# Side-chain substitutions in a minibinder against the ferric uptake regulation protein

An arginine, offering both a positive charge and a long flank for packing, sat a helical turn from a tyrosine on the bacterial ferric uptake regulation protein. This surface was the target for variants of a 64-residue helical minibinder.

Target sequence: MADTALIEKAKKIFENFLSKQGSRKTPERFSVIDELYLLPEDEHIDVEGLFLKMRNKGYTISRATIYNTLDLLVESGLAVKHQFKDKVALYEQALTYKHHDHHVCNQCRKIREFSDPKINEIKEIIGKEFQSGITSHSLVLYGDCQIENCENLNAIEL

Starting binder: GPDVEMLKRLVKAFEKYEDLQSPAAFLKQFLAGFNPDDPDERRDAKEFAAYFKGKLEKYLRENQ

Folding the sequences together gives this model.
């Protein structure tokens, strides 16, 4: 069971956000929070994946409502959106988000997460150079598989 | 259908702008798997046509 206190905190933030925007507080939008926050920590999902997951659980929510809601969740700071080359966007919950960067295999499109303190050193150097308080970064490394048994090499030709 | 044709035009328009690559990629995936015999997917197409037309119009208004 996901952390109920965390989900309730997210719903309160979203409710306040929707009120400020004059947007409707429909139950379906809050169900998107439930399902996004039930994902394992650091797991990503796209709109189609979330739609199928929610439909299989008996929700009657459209893909358009999910897409719109995820946009609002990103805008309100409740979801993190990751855009990768030649892939649809992936989303994850933001409230327990531990910053990490991504490696993408060009062949099998598998996404791997990493975190390296040397990136903080780069941010410090650039921040000093431009007299800028660096608040965030985004890094994606695309690489070719150098392993003969890569899933892409073993699966794609079928 | 007119909704699917609108979505195809929106994809071409979105692809012109770096900031709109995410909606372009999403719509391309939706269209590739679109089943015109499924009434739920026809409703999705209609809702998406309205939503993304508004998104493009807002983007162009704000970036002129």
């Amino acid at each position: 069971m996901a952390d109920t206190a965390l989900i309730e905190k997210a719903k309160k933030i979203f409710e306040n956000f929707l009120s400020k925007q004059g947007s409707r507080k429909t139950p379906e939008r809050f169900s998107v929070i439930d399902e996004l926050y039930l994902l394992p920590e650091d797991e990503h999902i796209d709109v189609e994946g979330l739609f199928l997951k929610m439909r299989n659980k008996g929700y009657t929510i459209s893909r358009a409502t999910i897409y719109n809601t995820l946009d609002l969740l990103v805008e309100s700071g409740l979801a993190v959106k990751h855009q990768f080359k030649d892939k649809v966007a992936l989303y994850e919950q933001a409230l327990t988000y531990k910053h990490h960067d991504h490696h993408v295999c060009n062949q099998c499109r598998k996404i791997r997460e990493f975190s390296d303190p040397k990136i903080n050193e780069i941010k410090e150097i650039i921040g000093k150079e431009f007299q800028s308080g660096i608040t965030s970064h985004s890094l994606v490394l695309y690489g070719d598989c150098q392993i003969e048994n890569c899933e892409n090499l073993n699966a794609i030709e079928l | 259908g007119p909704d699917v044709e609108m979505l195809k035009r929106l994809v071409k328009a979105f692809e012109k702008y770096e900031d709109l690559q995410s909606p372009a990629a999403f719509l391309k995936q939706f269209l590739a798997g679109f089943n015109p015999d499924d009434p739920d997917e026809r409703r999705d197409a209609k809702e998406f046509a309205a939503y993304f037309k508004g998104k493009l119009e807002k983007y162009l208004r704000e970036n002129q």

Every structure here was computed, and every binding outcome was predicted from those models rather than measured.

At the start, binder Phe30, Asp44 and Phe48 surrounded target Arg63, while binder Phe26, Phe48, Tyr51 and Phe52 gathered around target Tyr67. All substitutions below were in the binder, and each mutant was built on and compared with the running best.

## p.Pro23Ile

The substitution p.Pro23Ile was predicted to strengthen binding, and this mutant became the running best. Both side chains, in helix 2, only grazed target Tyr67. Nearby, binder Ser22 met target Ala89 but lost its hydrogen bond to target Lys81, and binder Ala25 reached target Lys87. Removing the rigid proline may have let the helix settle differently.

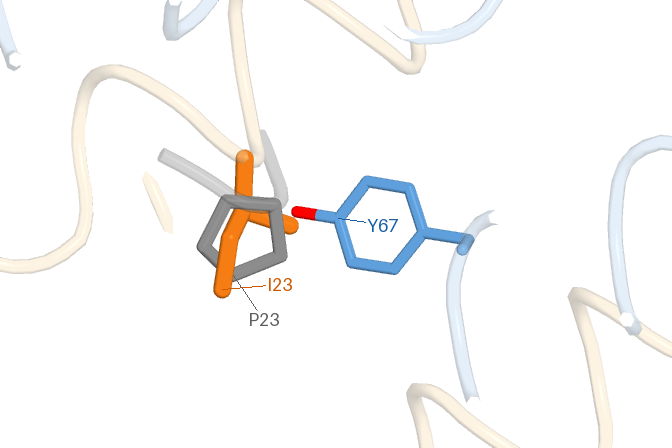
The site of p.Pro23Ile, with the old side chain gray, the new one orange and target Tyr67 blue. In every panel, a dashed line is a polar contact in that particular model; the description keeps to bonds found in a majority of the models.

## p.Gly1Asp + p.Met6Ile + p.Lys46Arg

Predicted binding was essentially unchanged by p.Gly1Asp + p.Met6Ile + p.Lys46Arg, which was not kept. These positions, at the amino terminus and in helices 1 and 3, had no lasting contact with the target before or after.

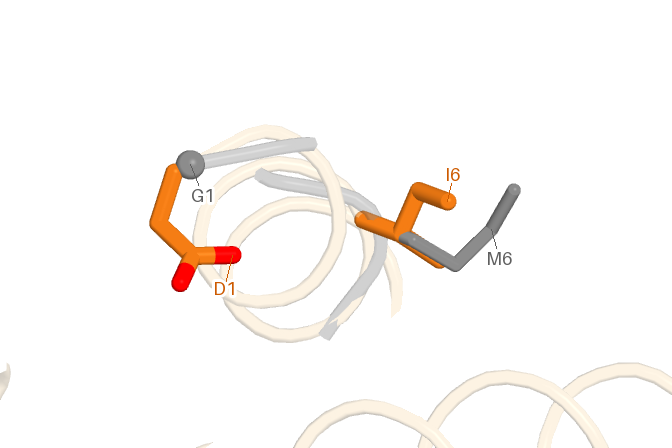
The sites of p.Gly1Asp and p.Met6Ile, with no target residue near enough to draw.

## p.Glu41Ile + p.Asp44Asn + p.Tyr51Arg

By the model, p.Glu41Ile + p.Asp44Asn + p.Tyr51Arg was far less likely to bind, and it could not be placed reliably. In helix 3, Glu41 had brushed target Arg63, Asp44 had formed a salt bridge with it, and Tyr51 had lain against target Tyr67 and Asn68. Losing either the charge pair or the ring could have been responsible.

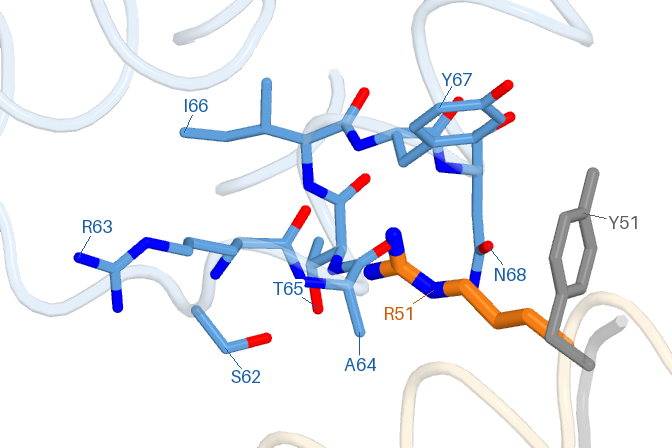
The p.Tyr51Arg substitution overlaid on the earlier pose, near target Ala64, Tyr67 and Asn68.

## p.Asp19Leu + p.Ser22Tyr + p.Asp44Asn

The combination p.Asp19Leu + p.Ser22Tyr + p.Asp44Asn was predicted to weaken binding greatly and gave no dependable complex. Binder loop residue Asp19 had skimmed target Gln83, to which binder Ser22 was hydrogen-bonded. Tyrosine may have been too large for the serine's place, and asparagine again removed the charge facing target Arg63.

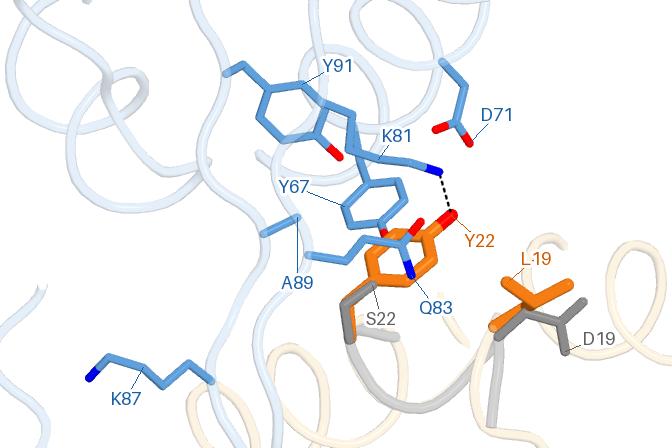
The sites of p.Ser22Tyr and p.Asp19Leu, with target Lys81, Gln83 and Ala89.

## p.Ala25Gln + p.Phe30Ser

With p.Ala25Gln + p.Phe30Ser, modelled binding became much less likely and the binder's position uncertain. In helix 2, Ala25 had rested against target Lys87 and Val88, and Phe30 against target Arg63. Serine probably could not replace the ring's broad cover of the arginine, though the glutamine may also have contributed.

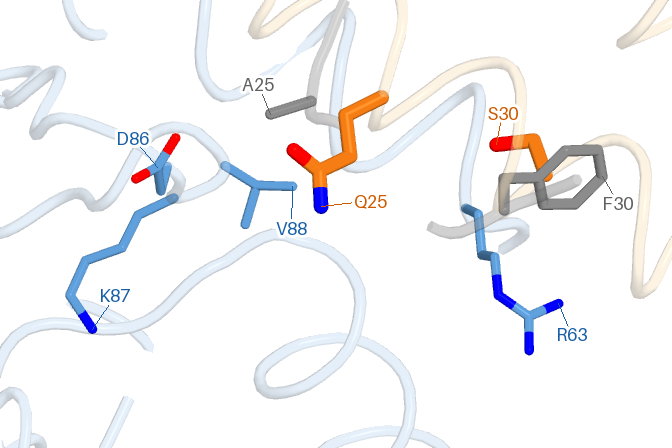
The sites of p.Ala25Gln and p.Phe30Ser, with target Arg63, Asp86, Lys87 and Val88.

## p.Phe26Val + p.Glu41Tyr

The mutant p.Phe26Val + p.Glu41Tyr was more likely to bind, by the model, and became the running best. Val26 still touched target Tyr67 but exchanged target Val47 for Val88. Tyr41 packed against target Arg63 and hydrogen-bonded to it, where glutamate had hardly reached.

Binder Gln29 gained a hydrogen bond to target Asp46, binder Asp38 a salt bridge to target Arg55, and binder Asp40 contact with target Phe51, while binder Ser22 and Ala25 lost some packing. This suggested that the whole binder had shifted.

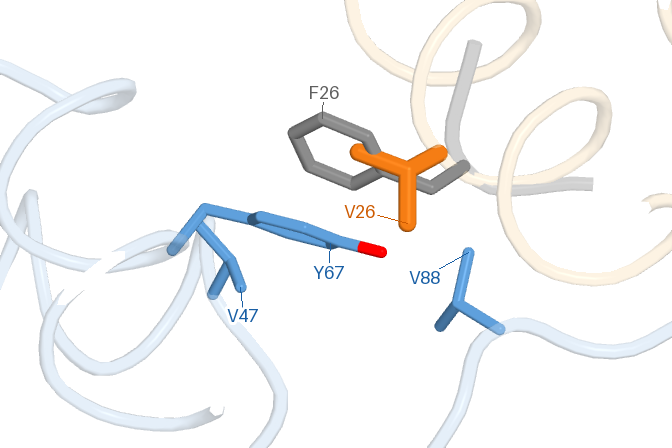
The site of p.Phe26Val, among target Val47, Tyr67 and Val88.

## p.Val26Phe

The reversion p.Val26Phe was predicted to weaken binding sharply, so valine stayed. The ring regained target Val47, and binder Phe48 returned to target Tyr67, but the recent contacts with target Asp46, Phe51 and Arg55 disappeared. Tyr41 alone evidently could not hold that arrangement, which in this background depended on the smaller residue at 26.

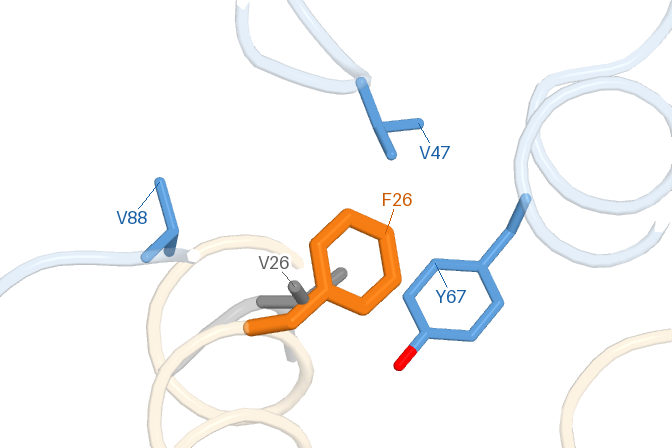
The site of p.Val26Phe, among target Val47, Tyr67 and Val88.

## p.Arg43Tyr

On its own, p.Arg43Tyr made binding far less likely in the model, leaving no trustworthy placement. Arg43, in helix 3, had leaned on target Ser62. A stiff ring may have fitted poorly where a flexible, charged chain had lain, but that modest contact did not explain so large a loss.

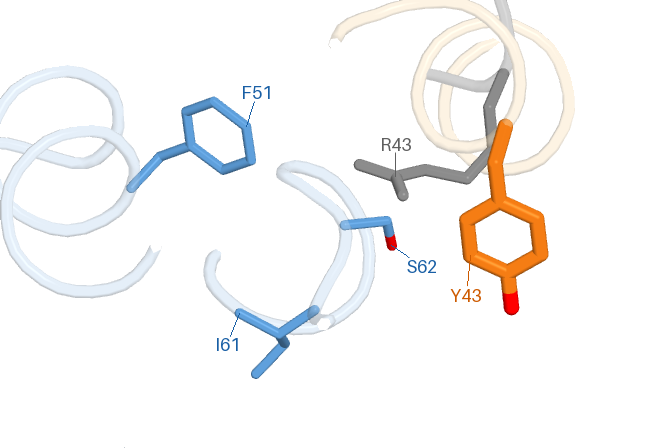
The p.Arg43Tyr substitution overlaid on the earlier pose, near target Phe51, Ile61 and Ser62.

## p.Asp40Gly + p.Arg43Ile + p.Phe52Trp

Much weaker binding was predicted for p.Asp40Gly + p.Arg43Ile + p.Phe52Trp, whose pose was unresolved. Asp40 had paired with target Arg55, Arg43 had touched target Ser62, and Phe52 had met target Tyr67. Glycine removed a charge and may have loosened helix 3, while both other substitutions reshaped its contact face.

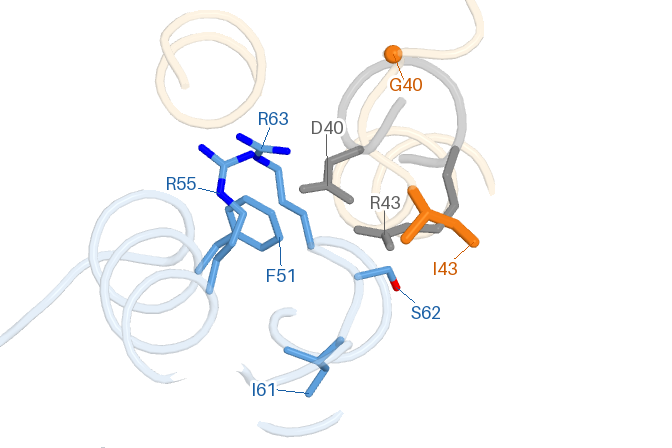
The p.Arg43Ile and p.Asp40Gly substitutions overlaid on the earlier pose, near target Phe51, Arg55 and Ser62.

## p.Phe30Tyr + p.Glu47Trp

The model rated p.Phe30Tyr + p.Glu47Trp far less likely to bind and settled on no clear orientation. Glu47 had hydrogen-bonded to target Ser62, a small polar partner probably ill suited to tryptophan. The hydroxyl added at binder position 30, beside target Arg63, could also have interfered.

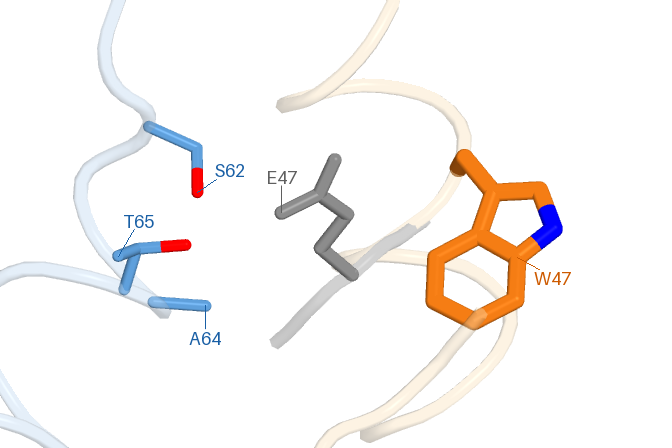
The p.Glu47Trp substitution overlaid on the earlier pose, near target Ser62, Ala64 and Thr65.

## p.Val26Met + p.Asp40Gly + p.Phe48Trp

Together, p.Val26Met + p.Asp40Gly + p.Phe48Trp weakened predicted binding substantially. Met26 and Trp48 both reached target Val47, but Gly40 gave up target Phe51 and Arg55. Binder Gln29 let go of target Asp46 and Val88, and binder Asp38 of target Arg55. Added central bulk apparently did not compensate for these losses and may have caused some.

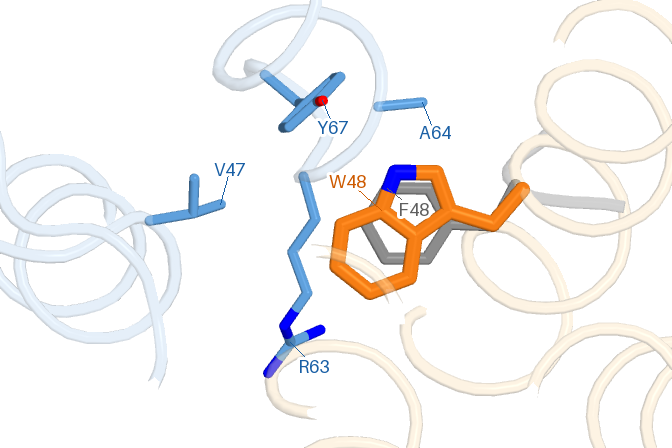
The site of p.Phe48Trp, with target Val47, Arg63, Ala64 and Tyr67.

## p.Phe30Arg + p.Phe48Val + p.Tyr51Phe

For p.Phe30Arg + p.Phe48Val + p.Tyr51Phe, binding was computed to be much less likely, with no convincing complex. Arg30 put a positive charge where a ring had covered target Arg63. Val48 offered less surface to target Arg63 and Ala64, and binder Phe51 lacked the hydroxyl for a hydrogen bond to target Asn68. Their effects could not be separated.

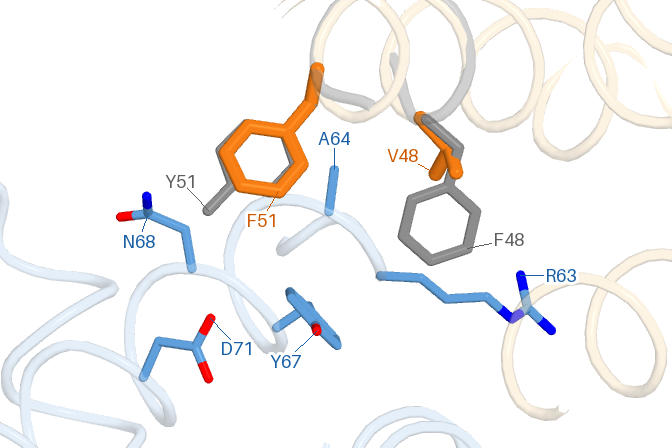
The p.Tyr51Phe and p.Phe48Val substitutions overlaid on the earlier pose, near target Arg63, Ala64, Tyr67 and Asn68.

## p.Phe52Tyr

A large weakening of binding was predicted for p.Phe52Tyr, and its placement was unreliable. Phe52 had packed against target Tyr67. The only addition was a hydroxyl, which may have been crowded or buried without a hydrogen-bonding partner.

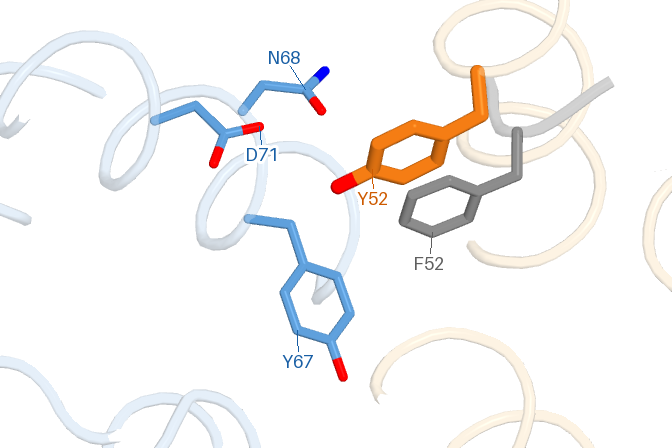
The site of p.Phe52Tyr, with target Tyr67, Asn68 and Asp71.

## p.Val26Phe + p.Phe34Tyr + p.Phe48Leu

The combination p.Val26Phe + p.Phe34Tyr + p.Phe48Leu was predicted to strengthen binding and became the running best. Phe26 again exchanged target Val88 for Val47, Leu48 retained the packing against target Arg63 and Ala64, and loop position 34 still made no stable contact. Binder Tyr51 left target Tyr67 and moved its hydrogen bond from target Asn68 to Asp71.

Restoring Phe26 alone had been very costly, so its surroundings mattered. Plausibly, leucine at 48 left room for a ring at 26, although an indirect effect of Tyr34 could not be excluded.

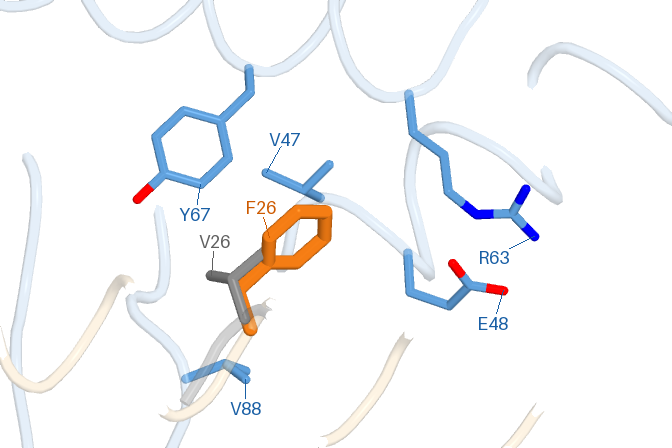
The site of p.Val26Phe, with target Val47, Glu48, Arg63, Tyr67 and Val88.

## p.Asp19His + p.Phe30Trp + p.Asp38Lys

By the model, p.Asp19His + p.Phe30Trp + p.Asp38Lys was far less likely to bind. Position 19 still skimmed target Gln83 and position 30 still covered target Arg63, but binder Arg43 and Asp44 came away from target Ser62. Lys38 lost the aspartate's faint contact with target Arg55. Charge repulsion there, or tryptophan's bulk, may have displaced helix 3.

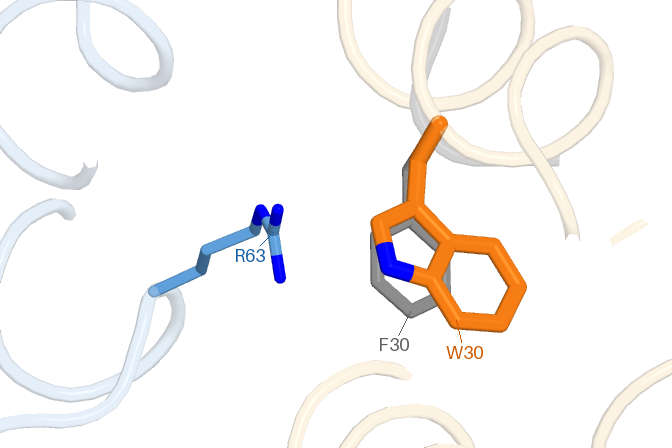
The site of p.Phe30Trp, beside target Arg63.

## p.Ala25Gln + p.Arg43Lys + p.Lys55Phe

Weaker binding was predicted for p.Ala25Gln + p.Arg43Lys + p.Lys55Phe, so the running best stood. Gln25 added contact with target Asp86, but Lys43 lost target Ser62. Phe55 could not keep the lysine's salt bridge to target Asp71, and binder Tyr51 lost its hydrogen bond there too, which probably left that carboxylate poorly satisfied.

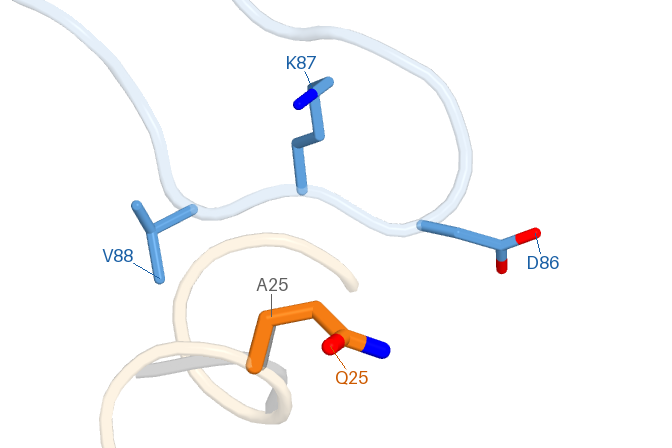
The site of p.Ala25Gln, with target Asp86, Lys87 and Val88.

## The overall best: p.Pro23Ile + p.Phe34Tyr + p.Glu41Tyr + p.Phe48Leu

This design had a confidently modelled interface and was predicted to be far more likely to bind than the start.

Final binder: GPDVEMLKRLVKAFEKYEDLQSIAAFLKQFLAGYNPDDPDYRRDAKELAAYFKGKLEKYLRENQ

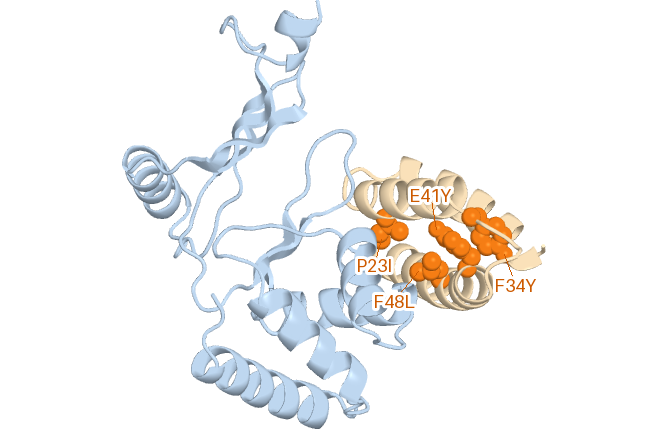
The whole final complex, with the target pale blue, the binder pale orange and side chains that differ from the start as orange spheres.

## What this target wanted from a binder

The predictions favored enclosing target Arg63 with rings at binder positions 30 and 41, an aspartate at 44 and a hydrophobic residue at 48. Target Tyr67 was met by binder Phe26 and Phe52. Binder positions 26 and 48 seemed to share space, doing best with phenylalanine at one and a smaller residue, Val26 or Leu48, at the other. Isoleucine was preferred to proline at binder position 23.

Around this core, the favored design matched polar partners: binder Asp40 with target Arg55, binder Arg43 and Glu47 with target Ser62, binder Tyr51 and Lys55 with target Asp71, and binder Ser22 with target Gln83.

The clearest things to avoid were tyrosines at binder positions 43 and 52, each tested alone, and restoring Phe26 while Phe48 and Phe34 remained. The predictions also disfavored removing the charges at binder positions 40, 44 and 55, replacing Phe30, or enlarging Ser22, Ala25 or Glu47, though that evidence came only from combined substitutions.